# Designing a nanobody against a flavin reductase family protein

A histidine on a helix, surrounded by the starting nanobody's second binding loop, is the landmark of this site. The target is a flavin reductase family protein from Eubacteriales, possibly just one domain of it. All structures and binding outcomes here are computational estimates, and none has been measured.

Target sequence: MHTFQKKDKTVLTMNPFDKIGKQWMLITSGDEDKANTMTASWGGVGVLWGSDVVYIFVRQSRYTKEFIDKTGHFSISFLGEEYRKALQHLGTVSGRDGDKISEAGVSVAYENGIPYIDEAELVLTCTALSATDITMDQMLDAEIEPKWYADGDLHTMYVGKIEEILVR

Starting nanobody: QVQLVESGGGLVQAGGSLRLSCAASGSIFNIAVMGWYRQAPGKQRELVATISVLDVIKYADSVKGRFTISRDNAKNTVYLQMNSLKPEDTAVYYCRHDLWEIGQKNPYWGQGTQVTVSS

A model of the two together, with the target as the first chain:
């Protein structure tokens, strides 16, 4: 079991292009009965509706989406470089097809009922504020669809209010 | 772009063996889930076997104990060893390459190789 310290969000000094785009996120959702996680490299942090928020993008086919829709919460976990292959595994296999968290050699812990990945260096626990389906008729750049959505499996954008920041 | 080239298909008598190969383009092979799928005439394409970057292997129930998936990262190649073949295994077999970023890029498919198992 790893020890975390709770931090105020004002000490969060990350470069989101490095953290999200290069280190990657594990997006985890569920409850005490079951949790699921997936790797994502798209997202953002910001301010919306008077709250400090994250923006995450989950393909509509992903198992993790079902957990977010059911529970209304999720976490974002950032792991060290030694877990790189675990993140690659978690980003390409479905939890519908087995226990991918155990396969990846990581474990689930809970903060106020929100599951997260215990091996993380940084955890953001979040409450989902909104879910917006991306549709092709909204694309202003014609190259997006053939590059990222040729199969028609679009993303849902979730806006999550940041509740706790756990650092170790 | 990733290119996938399958080989090793053919005609074989029931009870026989075949080994399929799928050579993948180089730089992204070891960061993807590789897999074999098959499509019999009049049926939908179905999963046969997958192998992850952590060497976690999964098989369809219909082939467990008869088929073995493996990979050789030095050759950027994934294999399917098919033993104890049955006429029901007759299909076009496709290699599939999935990138680690789920939903950010399309999966890649090979052109397929025919396997025919005669009684």
């Amino acid at each position: 079991m790893h020890t975390f310290q709770k931090k105020d969000k004002t000490v969060l000094t990350m470069n989101p292009f490095d953290k999200i785009g290069k280190q990657w996120m594990l997006i985890t959702s569920g409850d005490e009965d079951k949790a699921n996680t997936m790797t994502a490299s798209w997202g953002g942090v910001g301010v919306l509706w008077g709250s400090d928020v994250v923006y995450i993008f989950v393909r509509q086919s992903r198992y993790t989406k079902e957990f977010i829709d059911k529970t209304g919460h999720f976490s974002i976990s950032f792991l060290g470089e030694e877990y790189r292959k675990a993140l690659q595994h978690l980003g390409t296999v479905s939890g519908r097809d087995g226990d991918k968290i155990s396969e990846a050699g990581v474990s689930v812990a809970y903060e106020n009922g929100i599951p997260y990945i215990d091996e993380a260096e940084l955890v953001l626990t979040c409450t989902a504020l909104s879910a917006t389906d991306i549709t092709m008729d909204q694309m202003l750049d014609a190259e997006i669809e053939p590059k990222w959505y040729a199969d028609g499996d679009l993303h849902t954008m979730y806006v999550g209010k940041i509740e706790e920041i756990l650092v170790r | 772009q990733v290119q996938l080239v399958e080989s090793g298909g053919g005609l074989v008598q029931a009870g026989g063996s075949l080994r399929l190969s799928c050579a993948a383009s180089g730089s992204i092979f070891n960061i993807a889930v590789m897999g074999w799928y098959r499509q019999a005439p009049g049926k939908q394409r179905e999963l046969v076997a997958t192998i992850s970057v952590l060497d976690v292997i999964k098989y369809a129930d219909s082939v467990k104990g008869r088929f073995t998936i493996s990979r050789d990262n030095a050759k950027n190649t994934v294999y399917l060893q098919m033993n104890s073949l049955k006429p029901e295994d007759t299909a076009v077999y496709y290699c599939r390459h999935d990138l680690w970023e789920i939903g950010q890029k399309n999966p890649y498919w090979g052109q397929g190789t025919q396997v025919t198992v005669s009684s």

The histidine is the target's H89. The binder's CDR1 and CDR2 loops meet its helix, while CDR3 reaches toward the target's W42, R59 and W148. Numbering is sequential along each chain, without an antibody scheme. Every edit is in the binder, and each mutant is compared with the baseline, the best design so far.

## 1. Position 105

Q: What does K to A at position 105, in CDR3, do?

A: Predicted binding is essentially unchanged, and the baseline stays. Alanine rests against the target's W148 just as lysine did, so the long, charged side chain seems dispensable in this pose.

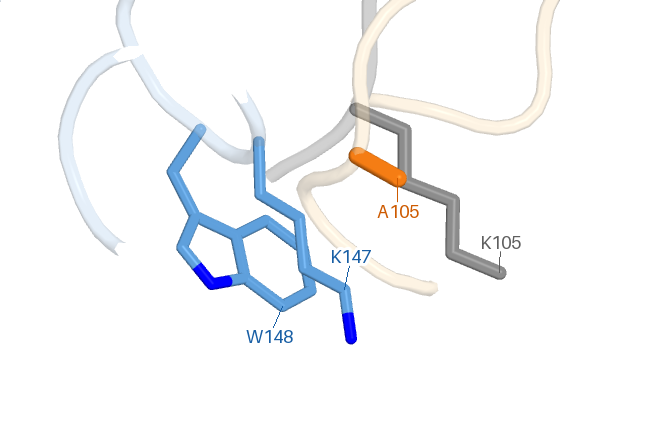
K to A at position 105 near target K147 and W148, with the old side chain gray, the new one orange and target residues blue. Here and below, any dashes link polar atoms that lie close in one sampled model; only those that persist from model to model count as bonds in the text.

## 2. Position 99

Q: How does L to E at position 99, in CDR3, fare?

A: It ranks about level and is not kept. Leucine only grazes the target's T92, and glutamate makes no consistent contact. With so little interface involved, there is probably little to gain or lose.

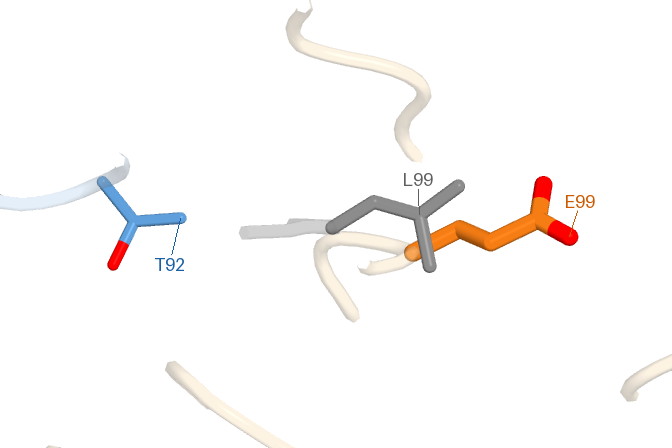
L to E at position 99, with target T92.

## 3. Position 31

Q: What follows from I to S at position 31, in CDR1?

A: The edit is computed to be neutral, so isoleucine stays. It lies against the target's Q88, which the smaller, polar serine hardly reaches. That side-chain contact apparently contributes little.

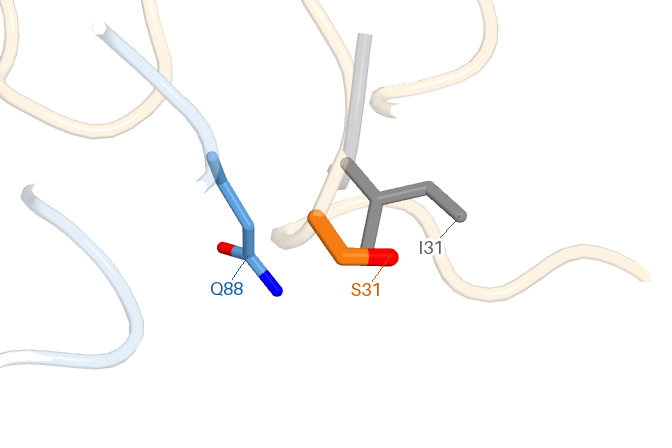
I to S at position 31, with target Q88.

## 4. Position 102

Q: What is the effect of I to Q at position 102, in CDR3?

A: Predicted binding is improved, and this mutant becomes the baseline. Isoleucine sits against the target's G91 and T92, whereas glutamine lies against W148. The binder's W100 gains contact with target A40 and a backbone hydrogen bond to Q88, and its Q104 gains a hydrogen bond to target R59. Glutamine's flat amide can rest on an aromatic ring, but the benefit may come from the whole loop settling differently.

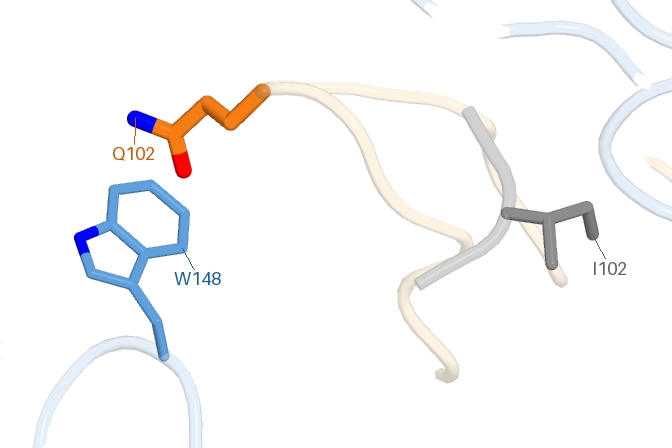
I to Q at position 102, with target W148 and the old binder overlaid on the new pose.

## 5. Position 52

Q: How does S to L at position 52, in CDR2, compare?

A: It ranks far worse and is dropped. Serine hydrogen-bonds to the target's H89, while the leucine mutant cannot be placed reliably on the target. Leucine has no hydroxyl and is much bulkier, so lost bonding, crowding or both could be responsible.

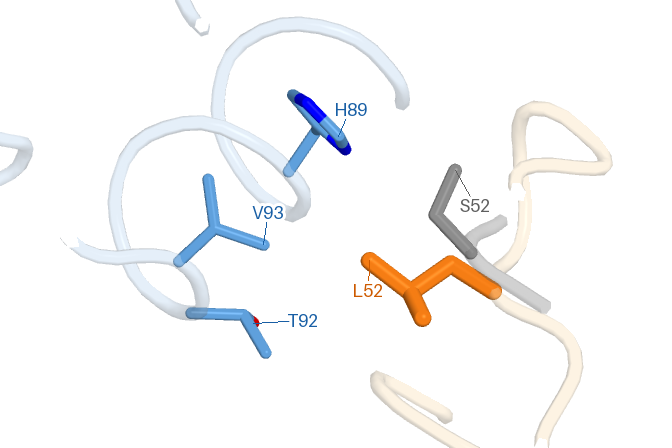
S to L at position 52, with target H89, T92 and V93.

## 6. Position 33

Q: What does V to I at position 33, in CDR1, bring?

A: A predicted gain, which is carried forward. In the baseline, valine only brushes the target's T92 and V93. Isoleucine, one carbon larger, nestles against both, plausibly filling a nonpolar gap. The binder's F29 also gains a backbone hydrogen bond to target Q88, and its L54 reaches target A86. Binder W100 trades its A40 contact and Q88 bond for contact with target T92.

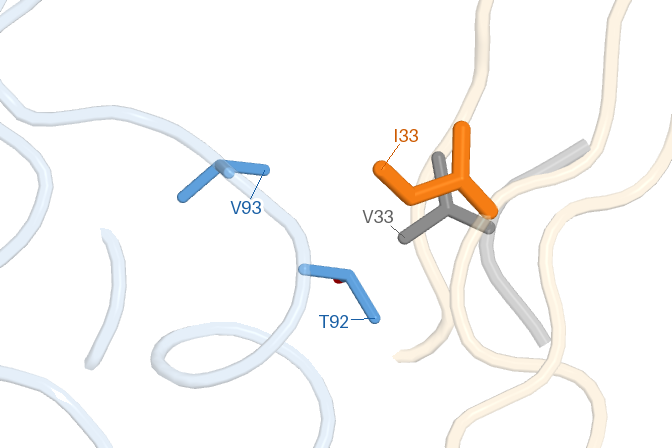
V to I at position 33, with target T92 and V93.

## 7. Position 103

Q: What happens with G to S at position 103, in CDR3?

A: Predicted binding is greatly reduced, so glycine stays. Glycine lightly touches the target's S41 and W42, while serine skims W148 instead. The binder's I31 and V53 gain helix contacts, but its F29 loses the bond to target Q88, and its A32 leaves Q88 and T92. The loop may need a backbone shape that glycine adopts most easily.

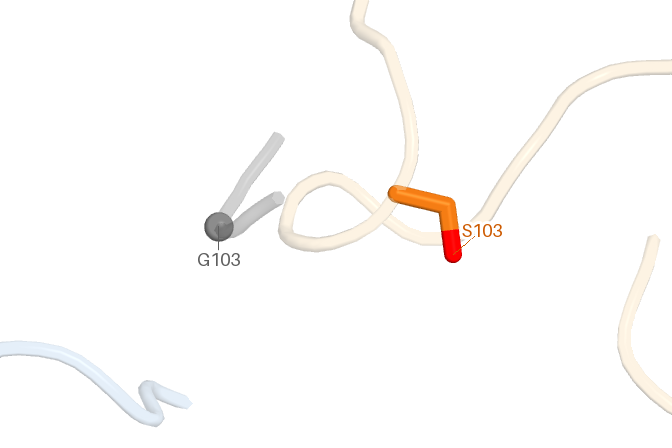
G to S at position 103, with the old binder overlaid on the new pose and no target residue near enough to draw.

## 8. Position 104

Q: Where does Q to W at position 104, in CDR3, rank?

A: It ranks much worse and is discarded. Both residues contact the target's W148, but only glutamine hydrogen-bonds to R59. Its amide oxygen can accept a bond from arginine, and tryptophan has no equivalent. Binder V53 gains contact with target H89, yet CDR1 loses contacts with Q88 and V93, suggesting that the large ring also disturbs the wider fit.

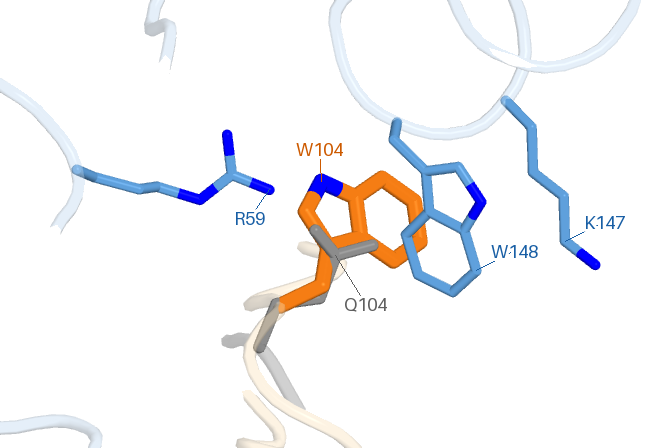
Q to W at position 104, with target R59, K147 and W148.

## 9. Position 30

Q: What comes of N to H at position 30, in CDR1?

A: The edit is computed to be unfavorable, and asparagine remains. Either residue has only a glancing contact with the target's Q88, so the contacts do not explain the loss.

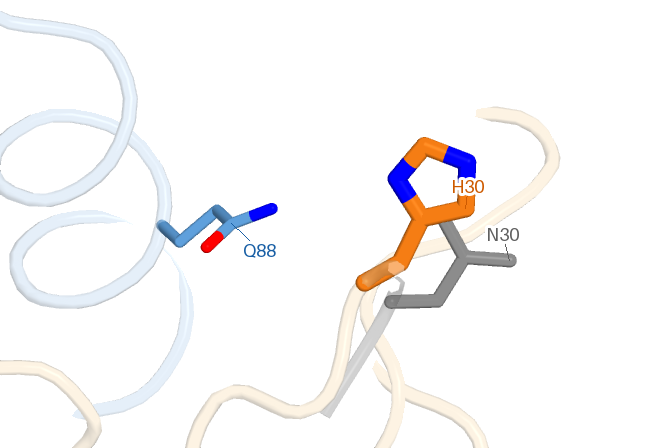
N to H at position 30, with target Q88.

## 10. Position 54

Q: How does L to I at position 54, in CDR2, turn out?

A: It is predicted to weaken binding sharply and is set aside. Leucine fits among the target's K85, A86, H89 and A104, and isoleucine keeps all but A86. The binder's F29 also loses its bond to target Q88, and its W100 leaves target T92. These side chains are equal in size, so shape probably matters: isoleucine branches closer to the backbone.

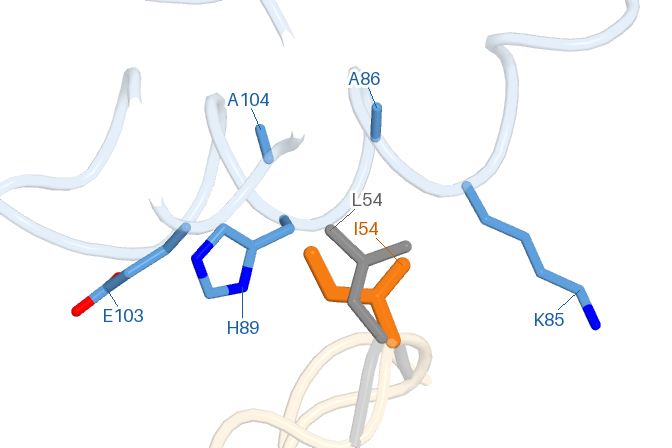
L to I at position 54, with target K85, A86, H89, E103 and A104.

## 11. Position 54

Q: And what about L to D at position 54?

A: The result is a large predicted loss, so leucine stays. With aspartate in place of leucine, the model finds no dependable binding arrangement. A short, charged side chain likely suits the pocket lined by the target's A86 and A104 poorly, even with K85 nearby.

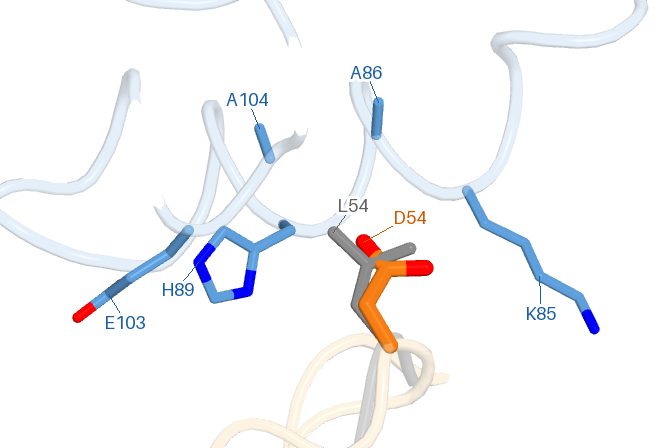
L to D at position 54, with the mutant overlaid on the earlier pose beside target K85, A86, H89, E103 and A104.

## 12. Position 102

Q: What does Q to P at position 102, in CDR3, do?

A: Predicted binding is strongly reduced, and glutamine is retained. In this baseline, glutamine contacts the target's W148 and makes a backbone hydrogen bond to W42. Proline lies against S41 instead. Binder G103 gains a backbone bond to target R59, but Q104 loses its own bond there, and binder K105 lets go of target T92. Proline's rigid ring and missing backbone NH probably reshape the loop.

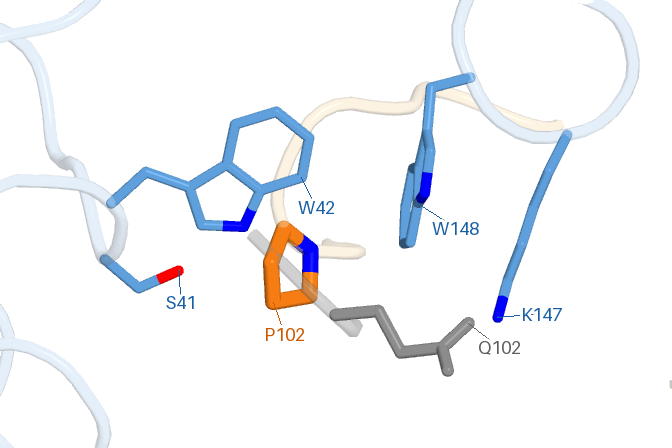
Q to P at position 102, with target S41, W42, K147 and W148.

## 13. Position 29

Q: How does F to D at position 29, in CDR1, compare?

A: It ranks better and becomes the baseline. Both residues hydrogen-bond to the target's Q88 through their backbone, and binder K105 loses a bond to the backbone of target T92, so the contacts do not account for the gain. Removing a bulky nonpolar ring may simply suit the loop.

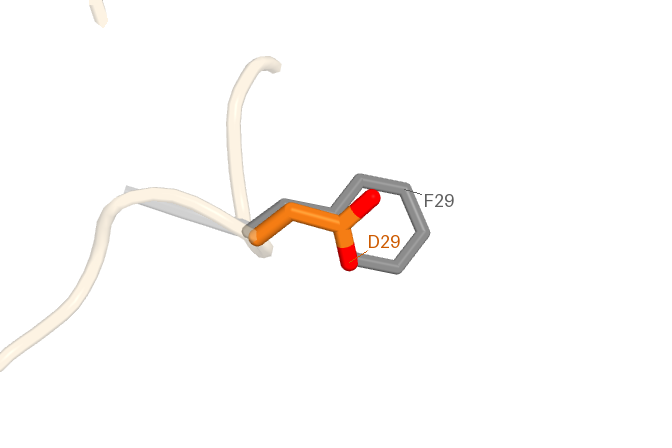
F to D at position 29, with no target residue near enough to draw.

## 14. Position 33

Q: What follows from I to L at position 33, in CDR1?

A: Predicted binding holds about steady, and isoleucine stays. Leucine keeps the contact with the target's V93 but not T92. Possibly in compensation, binder S52 rests against target H89, binder K58 forms a salt bridge with target E103, and binder K105 regains its bond to T92. Either side chain seems large enough here.

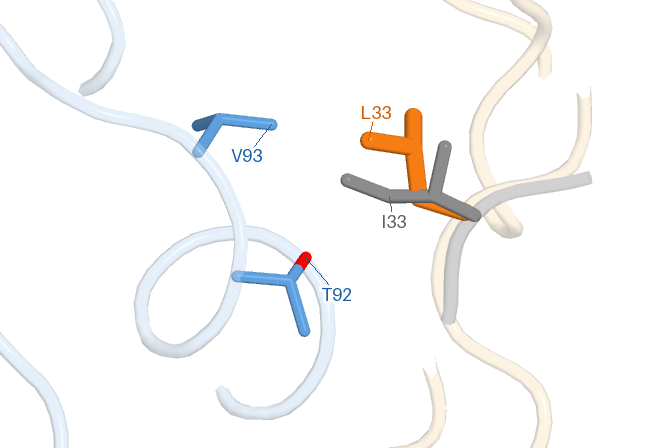
I to L at position 33, with target T92 and V93.

## 15. Position 29

Q: What is the effect of D to S at position 29, in CDR1?

A: The mutant ranks about the same, so aspartate remains. Serine preserves the backbone hydrogen bond to the target's Q88. This suggests that the advantage over phenylalanine comes from being small and polar, with no need for negative charge.

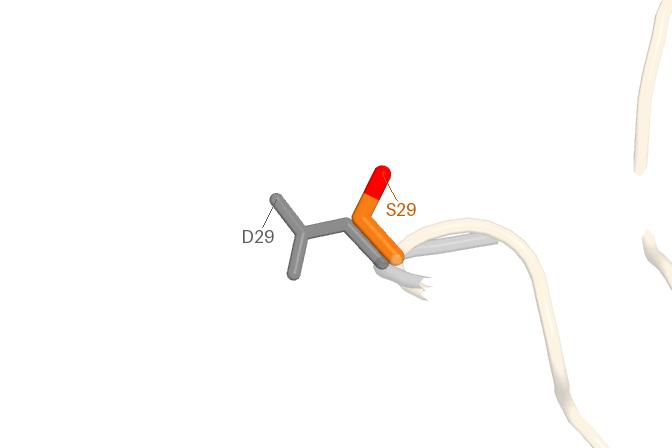
D to S at position 29, with no target residue near enough to draw.

## 16. Position 52

Q: How does S to T at position 52, in CDR2, fare?

A: Predicted binding is effectively unchanged, and serine stays. Threonine keeps the hydrogen bond to the target's H89 and also leans against it, while binder K105 gains a bond to the backbone of target T92. Given the leucine result, a small side chain with a hydroxyl appears to suit this spot.

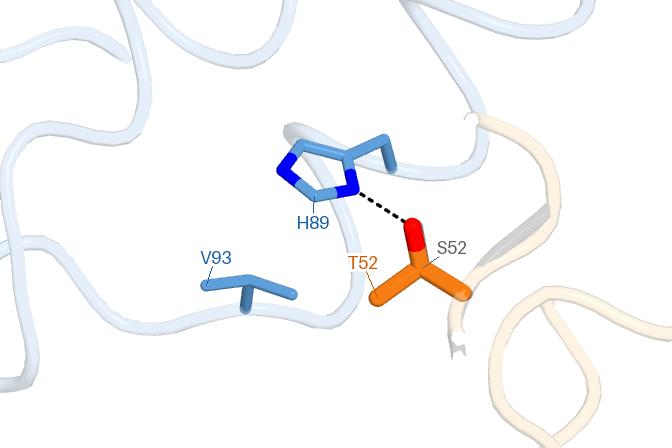
S to T at position 52, with target H89 and V93.

## What this target wants

The best design carries I to Q at position 102, V to I at position 33 and F to D at position 29. It ranks far better than the start, and its interface is predicted with confidence.

Final nanobody: QVQLVESGGGLVQAGGSLRLSCAASGSIDNIAIMGWYRQAPGKQRELVATISVLDVIKYADSVKGRFTISRDNAKNTVYLQMNSLKPEDTAVYYCRHDLWEQGQKNPYWGQGTQVTVSS

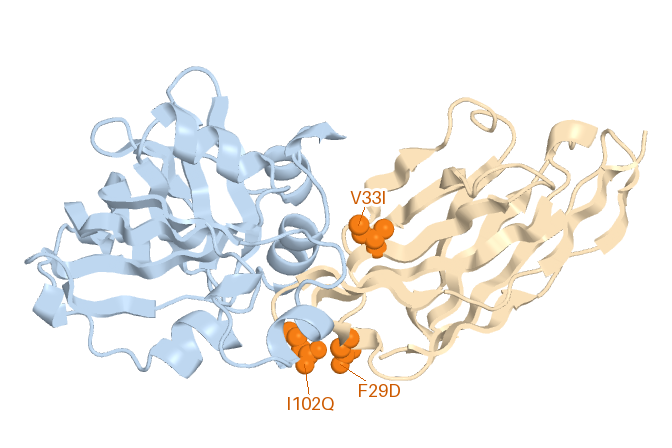
The whole final complex, with the target pale blue, the binder pale orange and side chains that differ from the start shown as orange spheres.

Along the target's helix, the predictions favor serine or threonine at binder position 52 to bond with H89, and leucine at 54 among K85, A86, H89 and A104. They favor isoleucine or leucine at 33 against V93, and a small polar residue at 29, whose backbone bonds to Q88.

In CDR3, they favor glutamines at 102 and 104 beside the target's W148, the latter bonding to R59, with glycine between them. Binder V56, K58 and W100 also contact the target but were never varied. Positions 31, 99 and 105 tolerate the edits tried on the starting design.

The predictions argue against leucine at 52, isoleucine or aspartate at 54, proline at 102, serine at 103, tryptophan at 104 and, less strongly, histidine at 30.